The target was the ATP-cone domain of the transcriptional repressor NrdR from Oceanobacillus iheyensis.

Target sequence: LIVVKKDGVRQEFSREKLMRGLIRACEKRPVALETIESIALEVEKKLRNAGNPEVSSNSIGEMVMELLSKVDEVSYVRFASVYRQFKDITV

Starting antibody Fv, numbered sequentially along each chain: VH: EVQLVESGGGLVQPGGSLRLSCAASGFSFTNSTLNWVRQAPGKGLEWVGEIYIKSNDYTTHYAESVKGRFTISRDDSKNSLYLQMNSLKTEDTAVYYCAREYIEISSGGHASHRSGPWGQGTTVTVSS VL: DIVMTQTPLSLSVTPGQPASISCKSSQSLVDWIGLTELNWVLQKPGQSPQRLIYEASNRDSGVPDRFSGSGSGTDFTLKISRVEAEDVGVYYCMQDEDLKTFGQGTKLEIK

Structure prediction before any mutation:
């Protein structure tokens, strides 16, 4: 599974990078590690089940924001702020 | 006390093989991503490779300079990390460090990504 | 491979004075999740390395607040607001965006 970054650079999907971003978004918030892990696994599962060999980083960001918004509003805002800042660089 | 202790260094001829070990204590080894980093005499740090945890299928990555010659493995039952070095070259002469990255869970259940400590290093000398 | 270039390679500082180290990457260090994968590592004389800063600006636990990191994209800076004798050693930037690579190191000495 290949992630296409906003600048067109291609990288292998890394659950560890996704976990790193989620952990930072949830730092000092009442979100258990188990919940963070389940979000990461659910995103990976959805991406792999879609059957596409490539996925945009935008699609991953949207999935994360949707799942995180159901768990902790502050963590969602932190993730969205970092993600939107980076998202708007493309084209 | 959190410790990483490297061992297995020594003198070896070019073309030879050596296996390094890193013994871990005082922390959850199974939840730690592990790295090998080396430092040639009088030189800077060079990343050698990494191995992920079981939930990421123990995936490994290597620096181009060692790919195909070095193999990283781990045994979670022994809290041990290994570096198998084959086809050694004089430029592999260095102090070899192991280092961890991990997720720390605070008393309130909050997770944070952390790094360290590094081990003290073990010296490998490749010389004819 | 992402090349990391540090300047200066050597720095001699009077105690109590500030120090600044620059690190430049050959490619953006922003990962596909939007995090900046830039770390600062210190190796004190006779000791193994230790991480000081992660994600460009976050201090690791136990790192004094006189250390601060800044920068984005490809240009990064480590600042020490008031250098102390214990700060001597070699400082490395290290990228974690695509595998890992270190800069050449900057040796900090007390004048």
């Amino acid at each position: 599974l290949i992630v296409v970054k906003k600048d067109g650079v291609r990288q292998e999907f890394s659950r560890e990078k996704l976990m790193r971003g989620l952990i930072r978004a949830c730092e000092k918030r009442p979100v258990a590690l188990e919940t963070i892990e389940s979000i990461a696994l659910e995103v990976e599962k959805k991406l792999r089940n879609a059957g596409n060999p490539e996925v945009s980083s935008n699609s991953i960001g949207e999935m994360v924001m949707e799942l995180l918004s159901k768990v902790d509003e502050v963590s969602y805002v932190r993730f969205a702020s970092v993600y939107r800042q980076f998202k708007d660089i493309t084209v | 006390e959190v410790q990483l202790v490297e061992s297995g260094g020594g003198l070896v001829q070019p073309g030879g093989s050596l296996r390094l070990s890193c013994a871990a204590s005082g922390f959850s080894f199974t939840n730690s991503t592990l790295n090998w980093v080396r430092q040639a005499p009088g030189k800077g740090l060079e990343w050698v490779g990494e191995i992920y945890i079981k939930s990421n299928d123990y995936t490994t990555h290597y620096a181009e300079s060692v790919k195909g010659r070095f193999t990283i493995s781990r045994d979670d039952s022994k809290n041990s990390l290994y570096l198998q070095m084959n086809s050694l070259k004089t430029e592999d002469t260095a102090v070899y460090y192991c280092a961890r990255e991990y997720i720390e869970i605070s008393s309130g259940g909050h997770a944070s990504h952390r790094s360290g400590p590094w081990g003290q290093g073990t010296t490998v000398t490749v010389s004819s | 491979d992402i090349v990391m270039t540090q300047t200066p390679l050597s720095l001699s500082v009077t105690p109590g004075q500030p120090a600044s180290i620059s690190c430049k990457s050959s490619q953006s260090l922003v990962d596909w999740i939007g995090l900046t994968e830039l770390n600062w590592v210190l190796q004190k004389p006779g000791q193994s390395p230790q991480r000081l800063i992660y994600e460009a600006s976050n201090r690791d636990s136990g790192v004094p607040d006189r250390f601060s990191g800044s920068g984005s994209g490809t240009d990064f800076t480590l600042k020490i607001s008031r250098v102390e004798a214990e700060d001597v050693g070699v400082y490395y930037c290290m990228q974690d965006e695509d595998l890992k690579t270190f800069g050449q190191g900057t040796k900090l000495e007390i004048k």

All structures and outcomes were derived from computed predictions rather than from measurement.

The first round made the edit H:S112→A in CDR-H3 (H: and L: mark the binder's heavy and light chains; target residues have no prefix). With it, the binder was predicted to grip the target about as well as before. The serine had only grazed I23 and E27, and the alanine grazed I23 alone. The hydroxyl therefore appeared to contribute little, and the starting design was retained.

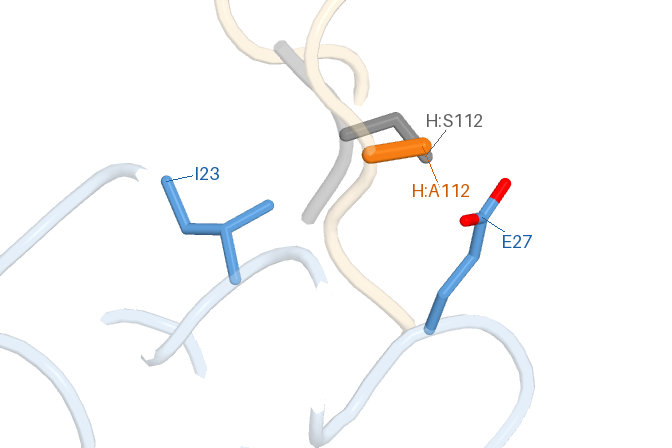
H:S112→A is shown with the old side chain in gray, the new one in orange, and target residues I23 and E27 in blue. Dashes in these pictures mark polar contacts in a single prediction; only those that persist from model to model count as bonds in the text.

In the second round, the predicted effect of L:W32→F in CDR-L1 was to strengthen binding. The tryptophan had lain against V3, K5, F13, K17, L18 and I60, a largely hydrophobic group that includes lysines with long aliphatic stems. Phenylalanine kept these contacts except that with K5, while L:L35 lost its contact with R24. The smaller ring may have fitted the site more comfortably, although the contacts alone did not explain the gain. The edit was carried forward.

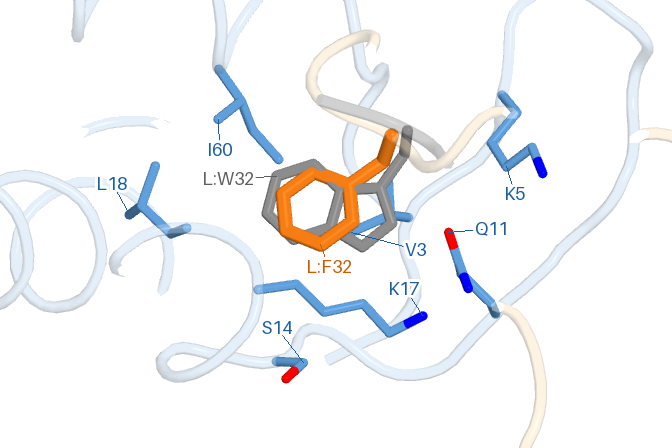
L:W32→F is shown among target residues V3, K5, K17, L18 and I60.

The third round placed H:S112→I in the binding region, where it had a neutral influence on predicted binding. Like the serine, the isoleucine merely brushed I23, and elsewhere L:L35 regained its contact with R24. The larger hydrophobic side chain seemed to find little surface to bury, and the edit was not kept.

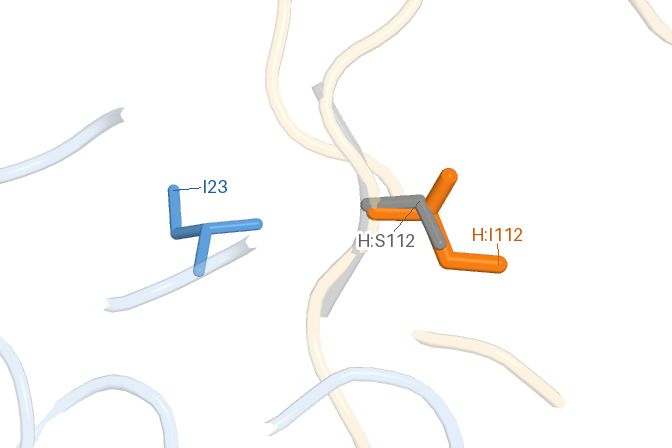
H:S112→I is shown beside target residue I23.

For the H:A111→W variant of the fourth round, binding was predicted to deteriorate sharply. This CDR-H3 alanine had rested against L33 of the target, whereas the tryptophan could not be placed reliably. Its contacts were thus unknown, but a plausible reading was that a space suited to a methyl group could not hold an indole ring. Alanine was retained.

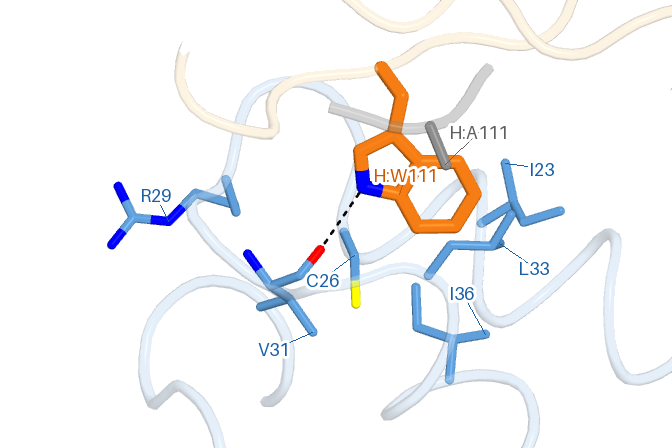
H:A111→W is shown with target residues I23, C26, R29, V31, L33 and I36.

When H:H110→I was assessed in the fifth round, the modelled binder performed like the best design so far. The histidine had lain along K28 and R29 in a target loop and formed a hydrogen bond to the R29 backbone. Isoleucine kept only the K28 contact, which suggested that the hydrogen bond was worth little, perhaps because water could replace it. The edit was set aside.

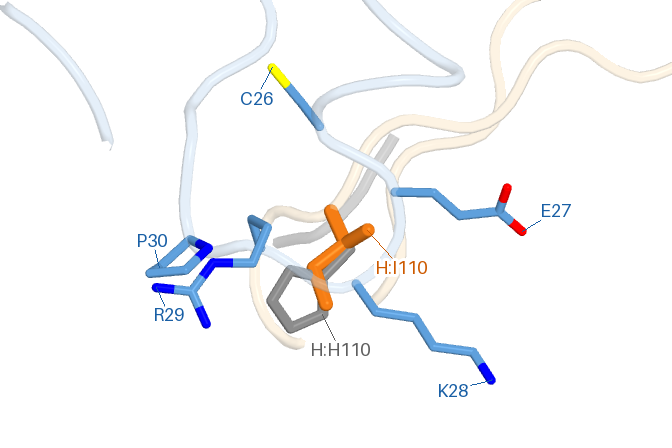
H:H110→I is shown next to target residues C26 through P30.

In the sixth round, the L:L35→V variant showed reduced binding in the prediction. The CDR-L1 leucine had leaned on R20 and G21 of a target helix, but valine made only glancing contact with G21 and R24. Glycine leaves a helix surface open to a side chain long enough to reach it, and the shorter valine probably fell short. Leucine stayed.

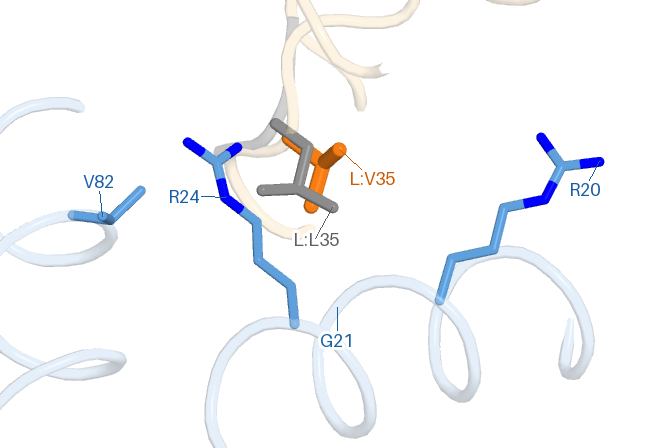
L:L35→V is shown with target residues R20, G21, R24 and V82.

With H:S55→R, made in CDR-H2 in the seventh round, the binder was predicted to hold the target less well. The serine had formed a hydrogen bond to R15 through its backbone. Arginine lost that bond and instead lay against E37, forming a salt bridge with it. The new ion pair apparently did not repay the change, possibly because it also brought a positive charge near R15. The edit was rejected.

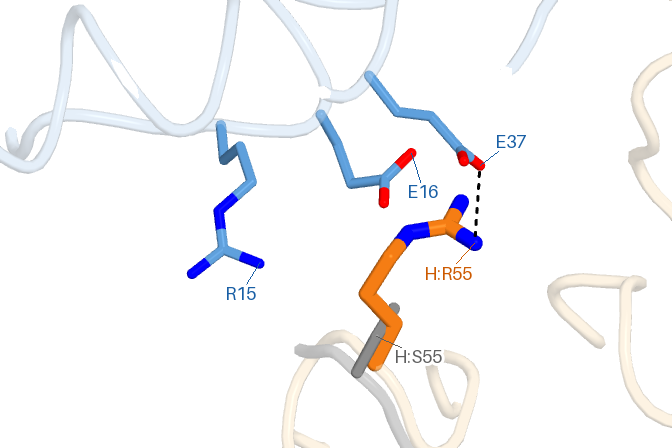
H:S55→R is shown with target residues R15, E16 and E37.

What L:E97→W did in the eighth round was to weaken predicted binding. This CDR-L3 glutamate had formed salt bridges with K5 and K17, a hydrogen bond to Q11 and a backbone hydrogen bond to K17. Tryptophan gave up the salt bridges, settled against V9 and Q11, and made backbone hydrogen bonds to Q11 and K17, while L:F32 also came into contact with Q11. Because charge and size changed together, the lost salt bridges were not necessarily the cause; fitting a bulky ring among polar groups may itself have been costly. Glutamate was kept.

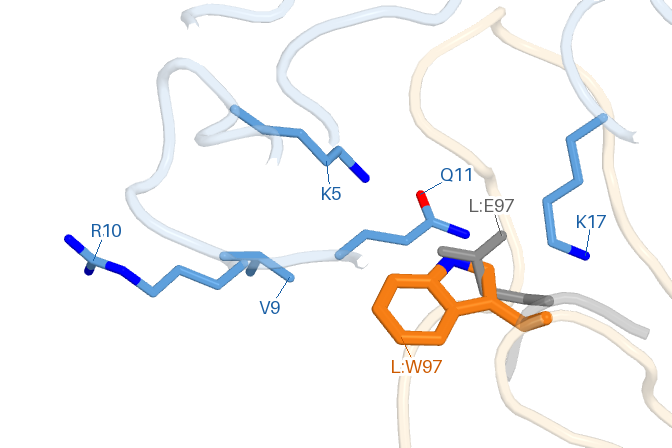
L:E97→W is shown with target residues K5, V9, R10, Q11 and K17.

The ninth round introduced H:S55→F, which strongly favored binding in the prediction. Phenylalanine preserved the backbone hydrogen bond to R15 and added close contact with R15, M19, E37 and L41. Nearby, H:D57 gained a salt bridge with R15. Together with the aliphatic portions of R15 and E37, M19 and L41 probably offered a hydrophobic patch that serine was too small, and arginine too polar, to cover well. This variant became the best design so far.

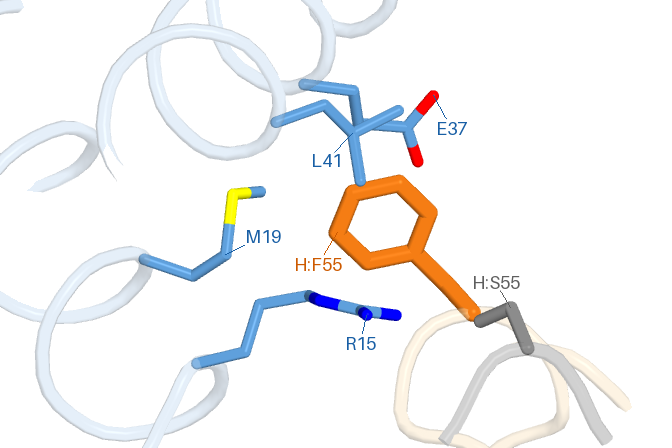
H:S55→F is shown with target residues R15, M19, E37 and L41.

For the H:H113→L variant of the tenth round, computed binding improved. The CDR-H3 histidine had only skimmed E16, R20 and I23. Leucine sat firmly against R20, I23 and R24, and its backbone formed a hydrogen bond to R24. Elsewhere, L:L35 lost contact with G21, and a close approach of like charges between L:K100 and R20 gave way to one between L:R51 and R24. The gain most likely came from matching an aliphatic side chain to I23 and the stems of the arginines on the same helix face. The edit was carried forward.

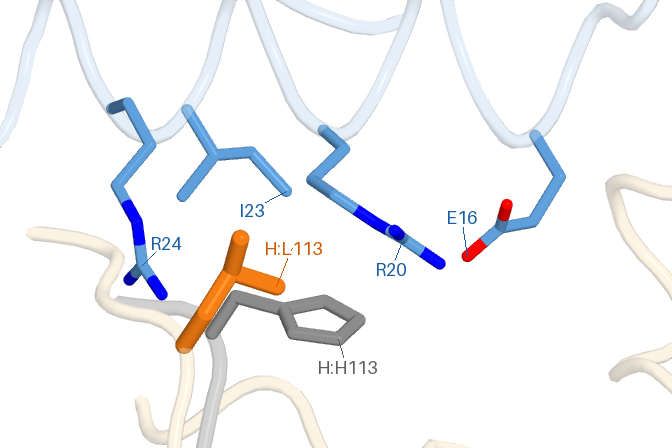
H:H113→L is shown with target residues E16, R20, I23 and R24.

The eleventh round assessed L:D31→S, and the binder was predicted to perform like the best design so far. The CDR-L1 aspartate had been in marginal contact with K5, K17 and F86, and serine had no consistent partner on the target. L:L35 regained G21, while L:E37 lost its close packing with R20 and L:D96 its backbone hydrogen bond to K17. An acid near lysines, but without a salt bridge to them, seemed to add little. The edit was not adopted.

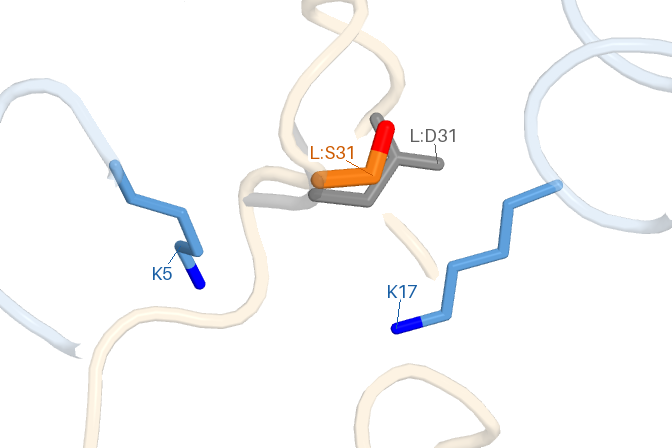
L:D31→S is shown near target residues K5 and K17.

In the twelfth round, the H:F55→S variant showed greatly reduced predicted binding. The restored serine made a hydrogen bond to E37 but lacked the ring's contacts with R15, M19, E37 and L41, as well as the backbone bond to R15. The contact of L:L35 with R20 and the backbone bond from L:D96 to K17 also disappeared. The result mirrored the ninth round and supported the inference that covering this patch mattered. Phenylalanine remained.

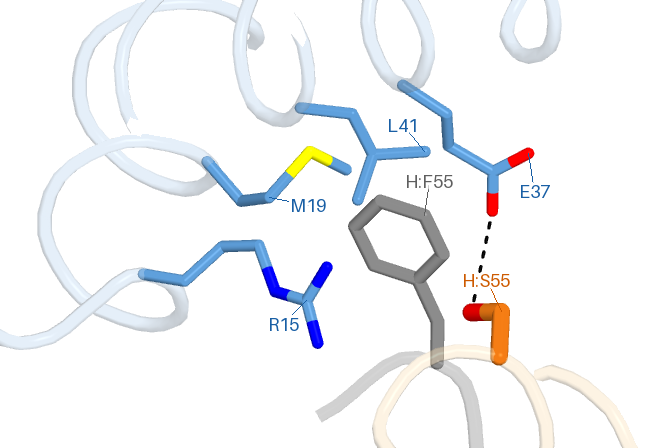
H:F55→S is shown with target residues R15, M19, E37 and L41.

With H:Y52→S in the thirteenth round, the modelled binder gripped the target about as well as the best design so far. The CDR-H2 tyrosine had rested on E16, whereas serine formed a hydrogen bond to it, as did H:T33. However, H:E50 now lay close to the like charge of E16, and the backbone bonds from H:L113 to R24 and from L:D96 to K17 were lost. These gains and losses may have cancelled, and tyrosine was retained.

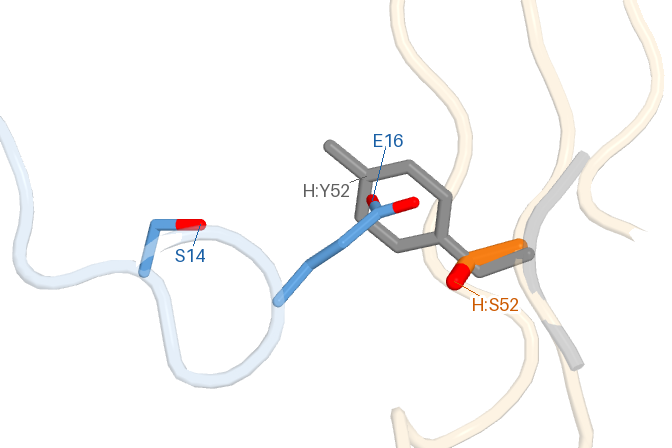
H:Y52→S is shown beside target residues S14 and E16.

The effect of H:F55→I in the fourteenth round was to leave predicted binding essentially as it was. Isoleucine kept the backbone hydrogen bond to R15 and the contacts with E37 and L41, although it no longer lay against R15 or M19. The position thus appeared to need a sizeable hydrophobic side chain, but not specifically an aromatic one. The best design so far kept its phenylalanine.

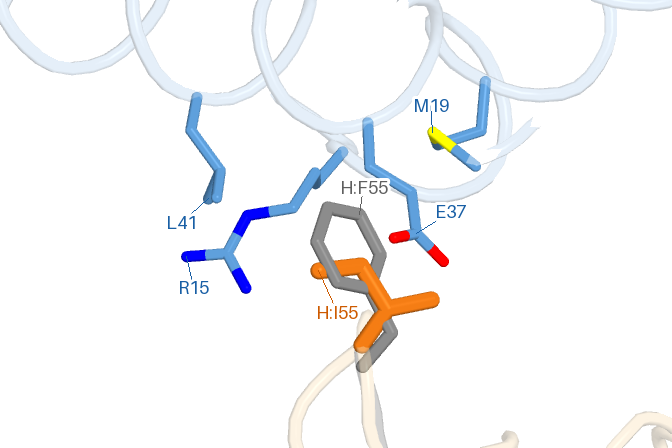
H:F55→I is shown with target residues R15, M19, E37 and L41.

In the fifteenth round, L:E97→A had a neutral influence on computed binding. Alanine lost the glutamate's interactions, including the salt bridges with K5 and K17, and made only a backbone hydrogen bond to Q11. The neighboring L:D96, however, formed a salt bridge with K17 and may have compensated. L:L35 also regained G21, while R24 lost both its bond to the H:L113 backbone and its proximity to L:R51. The tolerance of alanine suggested that tryptophan had been penalized more for its bulk than for its lack of charge. The edit was not kept.

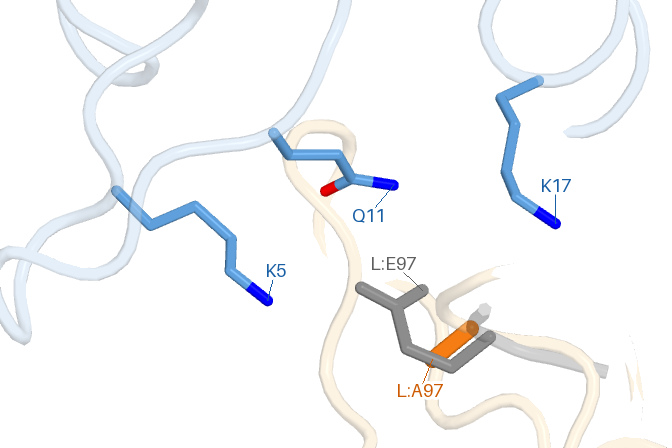
L:E97→A is shown with target residues K5, Q11 and K17.

For the H:S112→E variant of the sixteenth round, binding was expected to persist about unchanged. In the best design so far the serine lay against E27, and glutamate replaced that contact with a close approach of negative charges. Any repulsion seemed small, perhaps because solvent screened it. Serine was retained.

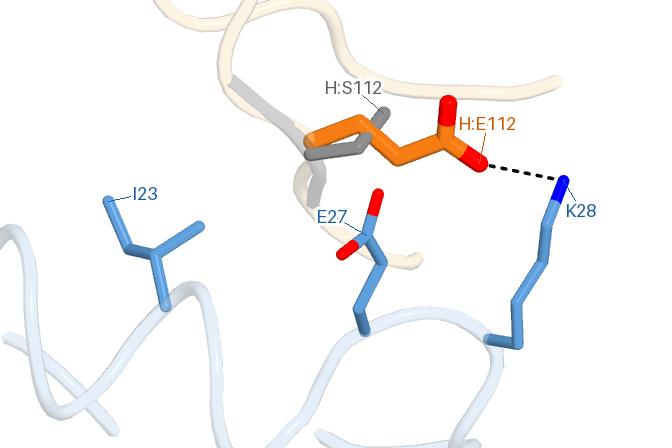
H:S112→E is shown with target residues I23, E27 and K28.

The best design overall combined L:W32→F, H:S55→F and H:H113→L. It was predicted to bind far better than the starting design, and its interface was modelled with confidence.

Final sequence: VH: EVQLVESGGGLVQPGGSLRLSCAASGFSFTNSTLNWVRQAPGKGLEWVGEIYIKFNDYTTHYAESVKGRFTISRDDSKNSLYLQMNSLKTEDTAVYYCAREYIEISSGGHASLRSGPWGQGTTVTVSS VL: DIVMTQTPLSLSVTPGQPASISCKSSQSLVDFIGLTELNWVLQKPGQSPQRLIYEASNRDSGVPDRFSGSGSGTDFTLKISRVEAEDVGVYYCMQDEDLKTFGQGTKLEIK

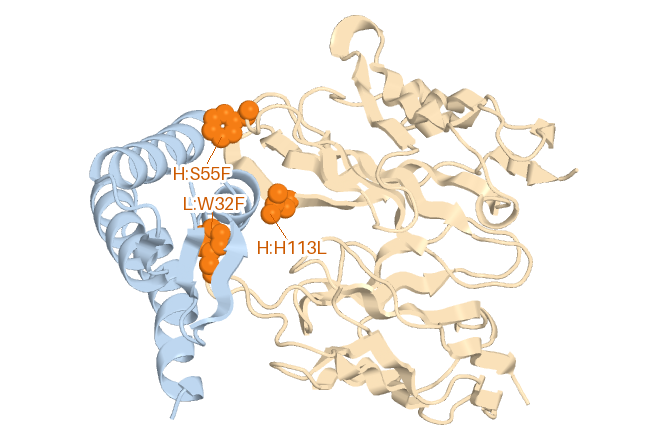
The final complex is shown with the target in pale blue, the binder in pale orange, and the side chains that differ from the start as orange spheres.

Taken together, the predictions favored hydrophobic side chains sized to their sites. They preferred phenylalanine or isoleucine at H:55, against E37 and L41 and with the backbone bonded to R15; leucine at H:113, against R20, I23 and R24; and phenylalanine over tryptophan at L:32, among V3, F13, L18 and I60. They also favored keeping the reach of leucine at L:35 and the small alanine at H:111. Around these positions, H:I103, H:I105 and L:I33 supplied further hydrophobic contact, and salt bridges joined H:D57 to R15, L:E37 and L:D96 to R20, and L:E55 to R24, although no edit tested these binder residues directly.

The predictions were indifferent to the edits tried at H:52, H:110, H:112 and L:31, and they accepted either glutamate or alanine at L:97. They argued against tryptophan at H:111 or L:97, valine at L:35, and a small polar or positively charged side chain at H:55, even where it offered a new hydrogen bond or salt bridge.